# A minibinder on the strand edges of a CYTH domain

The surface this binder covers is a patch of β-sheet with two open strand edges, on a CYTH domain-containing protein from Bacillaceae. The edges offer backbone hydrogen bonds, and aromatic and aliphatic side chains lie between them.

Target sequence: MDILQFSNEELSIELILDGYHKEKGFSADADLTIRLKTSTLNFYCHSGPYYVRASSLRRFHKELVKLTGTGWLNRKTTASFSDDSGELMLTFSEIDENYAVEIELTQHLHEQRYTATHALSLECVKDCKEQIGTFLQVMK

Starting binder, 63 residues: MSDLALFENFETTVTATFRHRGKLRTVTAIRVGDEVTLTGPDAPLILRDDGAYELDLDQEPPQ

Here is the predicted structure of the unmutated complex.
Amino acid sequence: MDILQFSNEELSIELILDGYHKEKGFSADADLTIRLKTSTLNFYCHSGPYYVRASSLRRFHKELVKLTGTGWLNRKTTASFSDDSGELMLTFSEIDENYAVEIELTQHLHEQRYTATHALSLECVKDCKEQIGTFLQVMK
Amino acid sequence: MSDLALFENFETTVTATFRHRGKLRTVTAIRVGDEVTLTGPDAPLILRDDGAYELDLDQEPPQ
Repeated sequence: MDILQFSNEELSIELILDGYHKEKGFSADADLTIRLKTSTLNFYCHSGPYYVRASSLRRFHKELVKLTGTGWLNRKTTASFSDDSGELMLTFSEIDENYAVEIELTQHLHEQRYTATHALSLECVKDCKEQIGTFLQVMK
Repeated sequence: MSDLALFENFETTVTATFRHRGKLRTVTAIRVGDEVTLTGPDAPLILRDDGAYELDLDQEPPQ
């Protein structure tokens, strides 16, 4: 099941749900296991598993809403997402009238790192926001 | 109009760093406009059938 999937000629990002667990009890948060498949300039990277809490993904979605919003009082210039261990970072940022994405993936056990930065249109960032919002609605 | 130009001078980058034969190696691709520069292409990357390079961070890098 995809949390996020989009691609164009030079960039693709697919964030994949591999596992879901929610404990009964006083906590309402869920534990997700995810994978990332991405390509930039024909460099393809597949990484995971990453462990995230659903609340971190909800926070990321809220930041994307503020990043793409029209109200200047409550706007943000970045929206970022990280897994629990800090091995995956996905950052969307506003640059002038356009956007960019930065992807950082680290595998400490094998001393591996992948980073990519690419320009995005507002329409692409809104699409990412809406896909994540739809996923969050489905996973209630 | 600016979204048609979409960062004409934006520096698109991808960098992969991994350990190969006891050394940290770096492969970098940088694009500005129509120009693509690739450094460190002797690093052991998996070439896919479609001509793209693949790095699987869940696996130890190829030796």

Nothing here is measured: every structure and every effect on binding is a computed prediction.

The binder's first strand pairs with target Arg113, Thr115 and Thr117, while its fourth strand and the start of its tail pair with target Asn42, Tyr44 and His46. Each trial alters the running best binder, initially the starting design, and is judged against it.

## The helix and the paired strands

Binder Phe7, in the helix, rests against target Asn98 and Ala119. Is predicted binding weaker or stronger with Phe7→Arg?

Neither, so Phe7 stays. Arginine gives up those contacts for a salt bridge with target Glu10, while binder Leu6 takes over target Asn98 and reaches Leu120. The gains probably offset the lost ring.

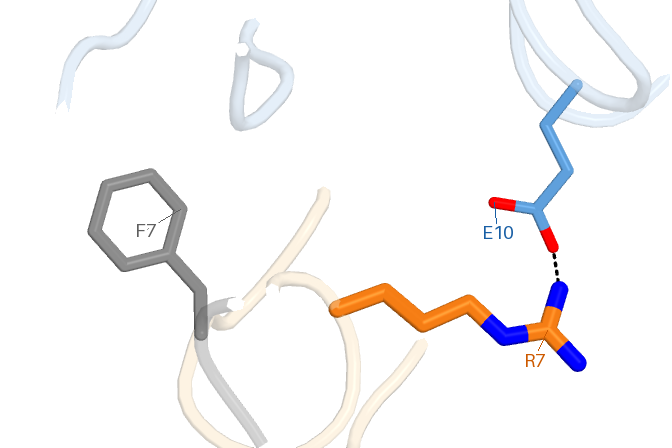
Phe7→Arg near target Glu10, with the old binder laid onto the new pose; the old side chain is gray, the new one orange and the target blue. The close-ups each come from a single predicted structure, whose polar contacts are dashed; the description keeps to bonds found in a majority of the models.

Binder Asp56, on the fourth strand, grazes target His46 and Gln112, and binder Leu57 nestles among target Cys45, Ser47, Leu105 and Gln112. Do Asp56→Ile and Leu57→Met weaken predicted binding?

No, it looks unaffected, and neither is kept. Methionine extends to target Thr106, Gln107 and Arg113, but binder Asp58 loses its hold on target Gly48. The site seems to accept a longer, flexible chain without rewarding it.

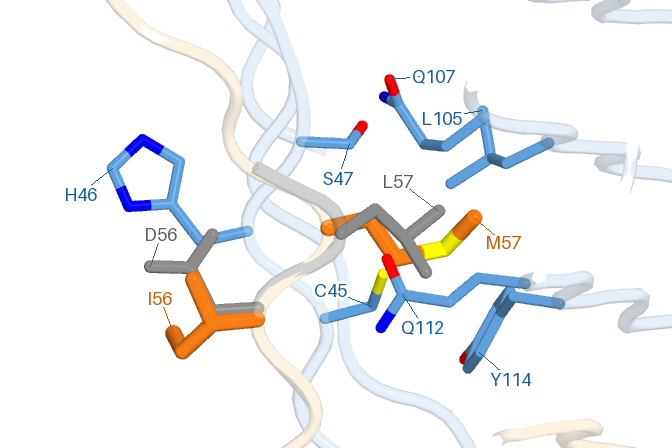
Leu57→Met and Asp56→Ile among target Cys45, His46, Leu105 and Gln112.

On the first strand, binder Val14 touches target Thr40, Leu41, Phe43, Tyr114 and Ala116, and binder Thr17 pairs with the backbone of target Arg113. Could you say whether Val14→Tyr with Thr17→Glu is favourable?

No, it is predicted to be unfavourable, and the starting design stands. The binder cannot be placed reliably, so its new contacts are unknown. Tyrosine may be too large for valine's enclosed site, though glutamate, a poorer strand former than threonine, could also contribute.

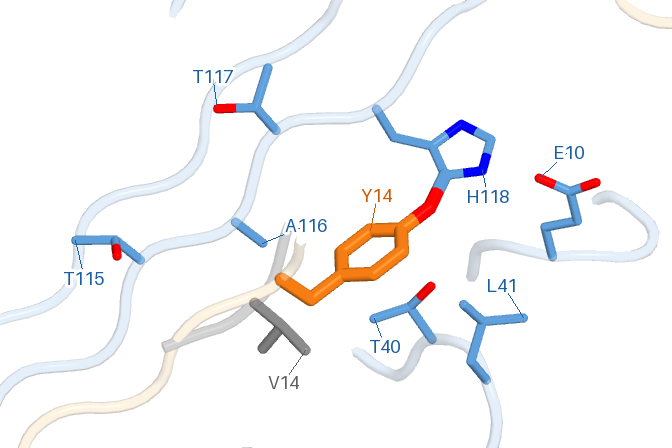
Val14→Tyr with target Thr40, Leu41, Ala116 and His118.

## The loops and the fourth strand

Binder Asp42 lies in a loop with no lasting target contact. Weaker or stronger: the binder with Asp42→Ala?

Much stronger in the prediction, and this becomes the running best. Alanine makes no lasting contact either. Elsewhere, binder Leu6 meets target Asn98, binder Leu24 meets target Glu111, and binder Arg19 trades packing against that glutamate for a backbone hydrogen bond to target Gln112. These shifts hardly explain so large a gain; removing the charge may settle the binder's own loop.

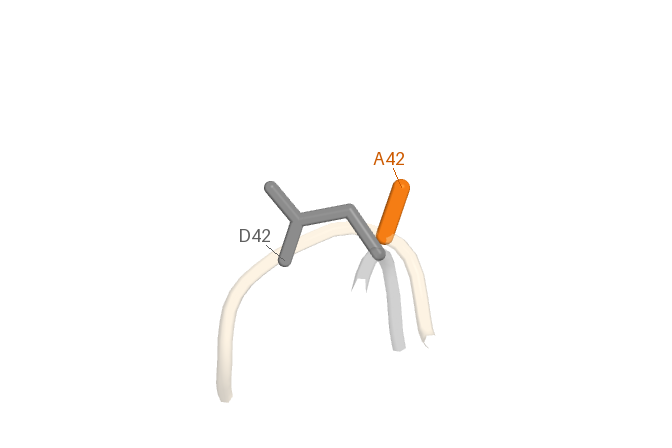
Asp42→Ala, with no target residue close enough to draw.

In two other loops, binder Glu11 brushes target Thr117 and binder Ala52 lies against target Asn42. Do Glu11→His and Ala52→Thr weaken predicted binding?

Yes, greatly, and both are dropped. Threonine still touches target Asn42, histidine finds no steady partner, and binder Phe10 loses target Ala100. Either change might distort its loop, but the contacts do not single out a cause.

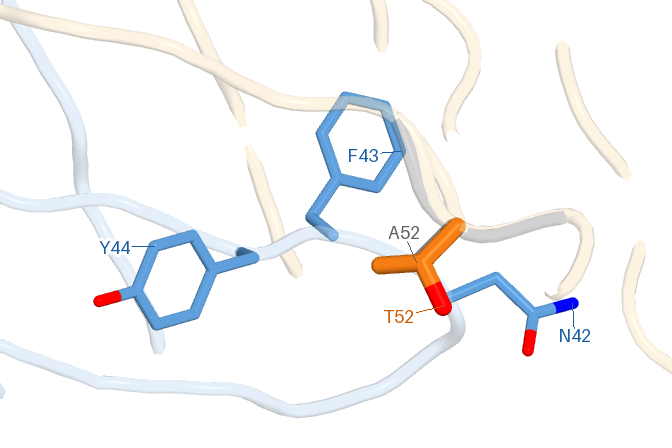
Ala52→Thr beside target Asn42, Phe43 and Tyr44.

Binder Leu55 now touches target Cys45 and Tyr114, while binder Asp56 leans on target His46 and bonds through its backbone to target Gln112. Would you call Leu55→Tyr with Asp56→Lys favourable?

No, the prediction is strongly unfavourable, and the running best stands. Tyrosine keeps the strand pairing but loses target Cys45, and lysine only skims aspartate's former partners. A poorly accommodated hydroxyl or the reversed charge could be responsible.

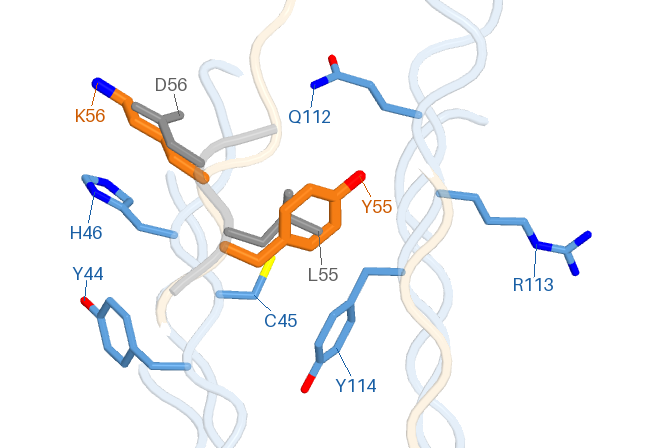
Leu55→Tyr and Asp56→Lys with target Cys45, His46, Gln112 and Tyr114.

Besides touching target Cys45 and Tyr114, binder Leu55 pairs with the backbone of target Tyr44 and His46. Is binding weaker or stronger with Leu55→Phe alone?

Neither, as modelled, so leucine stays. The ring preserves those contacts and adds target Gln112, while binder Leu57 exchanges target Cys45 for Thr106. There appears to be room for an aromatic ring, so the ring alone is unlikely to explain the previous trial.

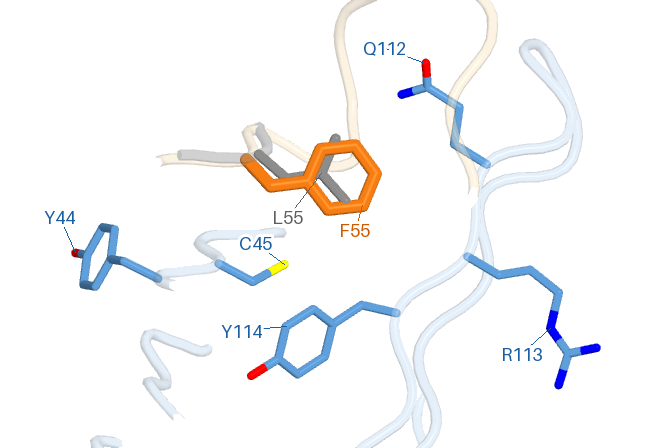
Leu55→Phe with target Tyr44, Cys45, Gln112 and Tyr114.

Binder Phe7 touches target Ala119, and binder Leu57 fills a site lined by target Cys45, Ser47, Leu105, Gln107, Gln112 and Arg113. Do Phe7→Arg and Leu57→Ile weaken binding?

Yes, they are predicted to, and neither is kept. Arginine forms salt bridges with target Glu9 and Glu10, while isoleucine loses target Gln107. Since arginine alone is neutral in the starting design, suspicion falls on isoleucine's branching near the backbone, although that change is never tested alone.

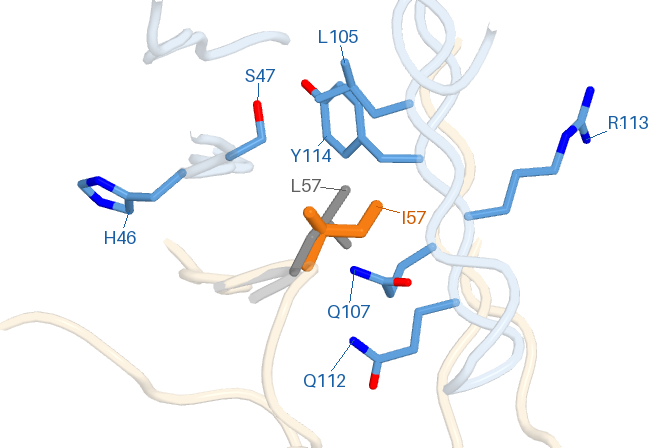
Leu57→Ile among target Ser47, Leu105, Gln107 and Gln112.

Binder Tyr53, on the fourth strand, lies against target Phe43 and pairs with the backbone of target Asn42 and Tyr44. Is Tyr53→Leu a favourable change?

No, it is computed to be highly unfavourable, and tyrosine stays. Leucine retains the same partners, yet binder Phe18 and Arg19 lose contacts with target Gln112, and binder Leu6 leaves target Asn98. A broad ring may cover target Phe43, or brace the binder's sheet, in a way leucine cannot.

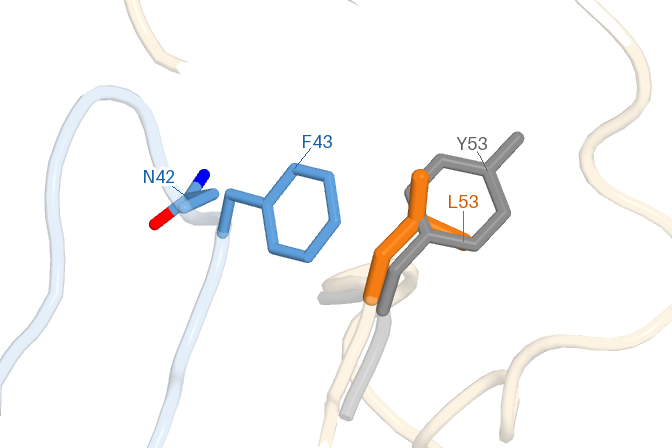
Tyr53→Leu beside target Asn42 and Phe43.

## Around the two ends of the first strand

Binder Phe7 rests on target Ala119, and binder Leu24, on the second strand, touches target Glu111. Weaker or stronger: the binder with Phe7→Met and Leu24→Phe?

Much weaker by prediction, so both are discarded. Methionine only grazes target Asn8 and Ala119, while the new phenylalanine keeps target Glu111. Methionine may lose packing without the compensating salt bridge that arginine finds, or the added bulk at binder position 24 may disturb the fold.

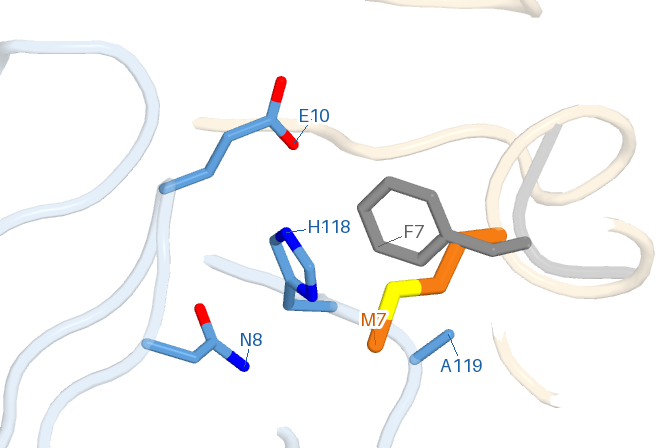
Phe7→Met near target Asn8, Glu10, His118 and Ala119.

Binder Phe10, in the loop after the helix, spreads across target Ala100, Thr117, His118 and Ala119. Does Phe10→Lys weaken predicted binding?

Yes, severely, and phenylalanine stays. Lysine keeps just a glancing touch on target Ala119, and binder Leu6 and Phe7 lose their packing too. The ring probably anchors this corner on a patch poorly suited to a flexible, charged chain.

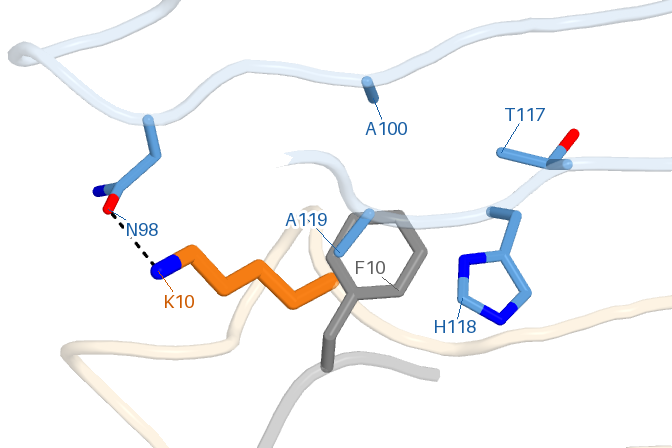
Phe10→Lys with target Ala100, Thr117, His118 and Ala119.

Binder Phe18, on the first strand, lies against target Gln112, and binder Asp58, in the tail, hydrogen-bonds to the backbone of target Gly48. Could you say whether Phe18→Leu with Asp58→Gly is favourable?

No, the modelled effect is very unfavourable, and neither is kept. Leucine still reaches target Gln112, but glycine loses the hydrogen bond. A more flexible, untethered tail is a plausible cause, though losing the ring may also matter.

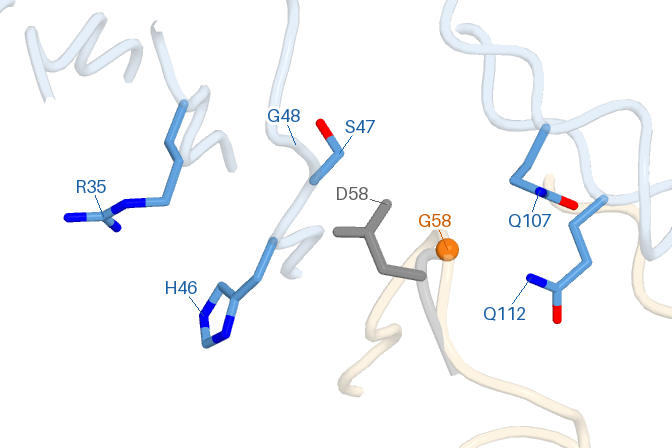
Asp58→Gly near target Ser47, Gly48, Gln107 and Gln112.

Binder Thr12, on the first strand, sits between target Leu41 and His118, and binder Leu24 touches target Glu111. Is binding weaker or stronger with Thr12→Lys and Leu24→Val?

Far weaker in the prediction, and the running best is unchanged. No trustworthy arrangement of the complex emerges, so there are no contacts to interpret. A long, charged lysine may not fit where threonine does, but valine's share is unknown.

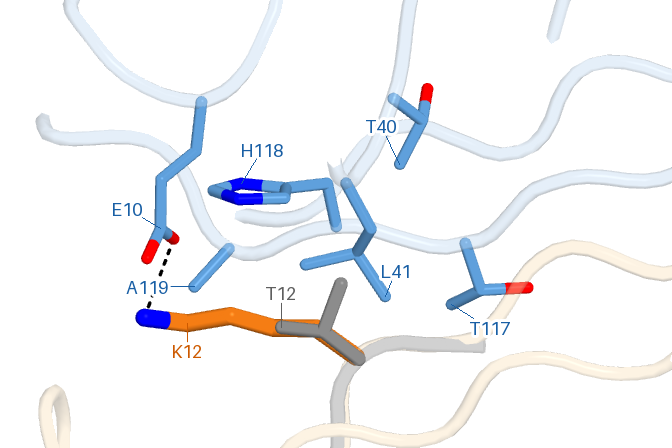
Thr12→Lys with target Thr40, Leu41, Thr117 and His118.

## The sheet face and the tail

Binder Leu38, on the third strand, touches target Phe43, and binder Glu54, on the fourth, hydrogen-bonds to target His46. Do Leu38→Phe and Glu54→Met weaken predicted binding?

Yes, they do, and both are dropped. The new ring still meets target Phe43, and methionine lies along target Tyr44 and His46 without the hydrogen bond. That missing bond, or crowding by the ring, could account for the decline.

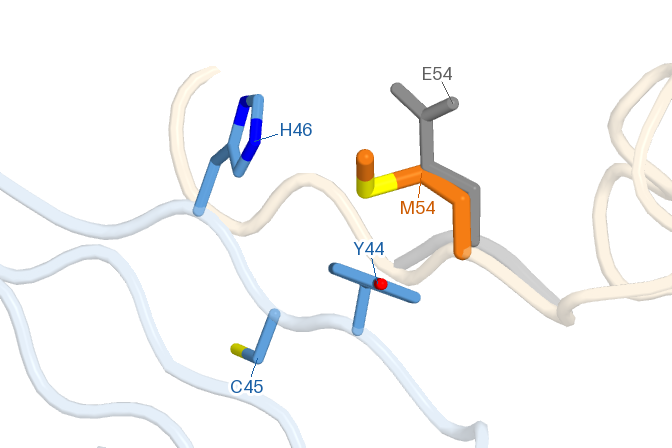
Glu54→Met beside target Tyr44, Cys45 and His46.

Binder Leu55 contacts target Cys45 and Tyr114, and binder Glu60, in the tail, rests against target His110. Would Leu55→Phe with Glu60→Pro be favourable?

Yes, the pair is predicted to be favourable, and both enter the running best. Phenylalanine adds target Gln112 and Arg113, proline keeps target His110, and binder Asp58 gains a hydrogen bond to target Gln107. Because Leu55→Phe alone is neutral, the gain likely comes from proline or the combination, perhaps through a stiffer tail.

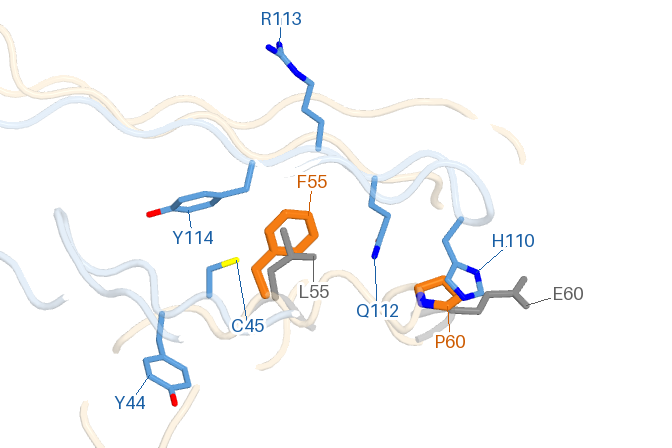
Leu55→Phe and Glu60→Pro with target Cys45, His110, Gln112, Arg113 and Tyr114.

Binder Phe10 still covers target Ala100 and Thr117 through Ala119, and binder Leu38 touches target Phe43. Weaker or stronger: the binder with Phe10→Val and Leu38→Lys?

Much weaker, as computed, and neither is retained. Valine reaches only target Ala119, and lysine leaves target Phe43, merely brushing Asn42. Both changes strip away nonpolar packing, so both may contribute.

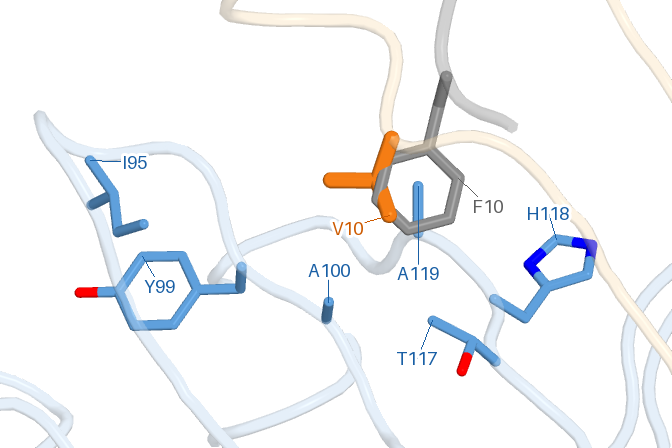
Phe10→Val with target Ala100, Thr117, His118 and Ala119.

Binder Ile46 sits in a loop without a steady target partner, while binder Asp58 hydrogen-bonds with target Gly48, Gln107 and His110. Do Ile46→Arg and Asp58→Asn weaken binding?

No, they are predicted to strengthen it, and both join the running best. Asparagine keeps the same hydrogen bonds, and arginine has no lasting target contact. Binder Arg19 regains packing against target Glu111, and binder Leu57 takes target Cys45 back from binder Phe55. The contacts leave the gain unexplained; both changes make an acidic binder less negative, which may help.

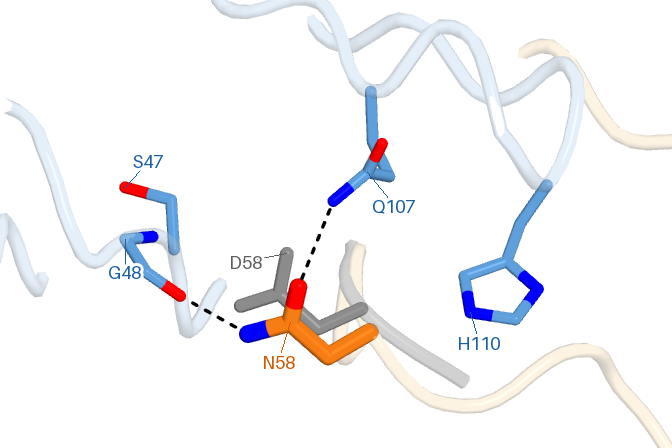
Asp58→Asn with target Ser47, Gly48, Gln107 and His110.

Binder Leu57 lies among target Cys45, Ser47, Leu105, Gln112 and Arg113, and binder Asn58 bonds to target Gly48, Gln107 and His110. Is Leu57→Phe with Asn58→Asp favourable?

No, the prediction is strongly unfavourable, and both are rejected. Phenylalanine additionally reaches target Thr106, Gln107 and Tyr114, but aspartate makes none of asparagine's hydrogen bonds. Since aspartate can form them when leucine is its neighbour, the bulky ring may be pushing the tail out of place.

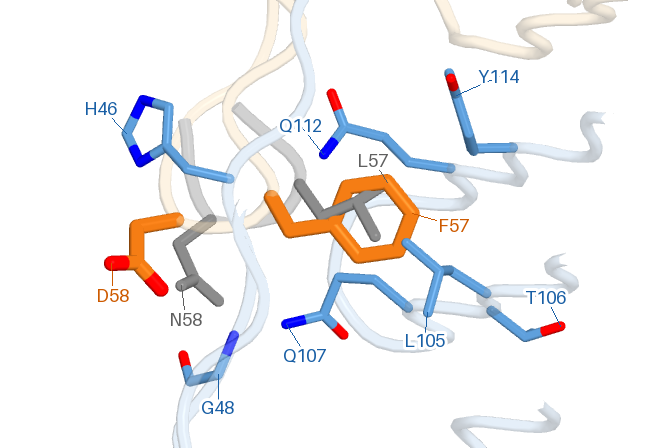
Leu57→Phe and Asn58→Asp among target Gly48, Leu105, Thr106, Gln107 and Tyr114.

## The whole interface

The best design overall carries Asp42→Ala, Ile46→Arg, Leu55→Phe, Asp58→Asn and Glu60→Pro. It is predicted to bind far better than the start, with a confidently modelled interface.

Final sequence: MSDLALFENFETTVTATFRHRGKLRTVTAIRVGDEVTLTGPAAPLRLRDDGAYEFDLNQPPPQ

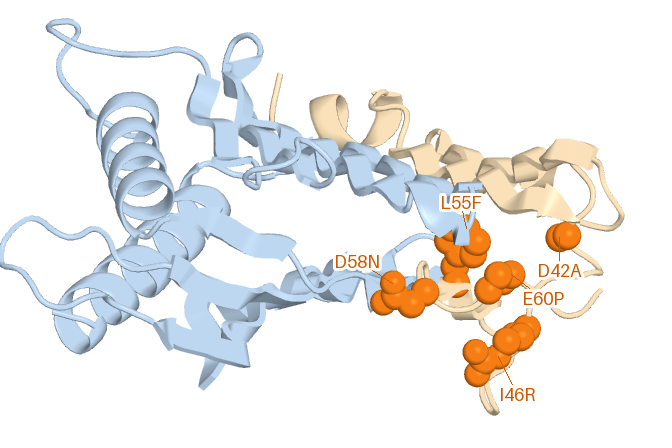
The final complex, with the target pale blue, the binder pale orange and side chains that differ from the start as orange spheres.

The predictions favour a binder that pairs with both target strand edges, through binder positions 13, 15 and 17 on one side and 53, 55 and 57 on the other. The clearest side-chain preferences are aromatic: binder Phe10 over target Ala100 and Thr117 through Ala119, and binder Tyr53 against target Phe43. Paired changes suggest, less firmly, keeping binder Thr12 and Val14 compact, Leu38 aliphatic and Glu54 able to bond with target His46.

Binder position 55 accepts leucine or phenylalanine, and position 57 appears to suit leucine or methionine. The favoured tail has a hydrogen-bonding side chain at 58 and proline at 60. Loops outside the contact surface matter too: alanine is favoured at binder position 42, as is arginine at 46 together with asparagine at 58.

The predictions argue against putting lysine into packed sites, shrinking the aromatic anchors, or adding bulk that may displace neighbouring hydrogen bonds. Touching more of the target does not by itself improve predicted binding.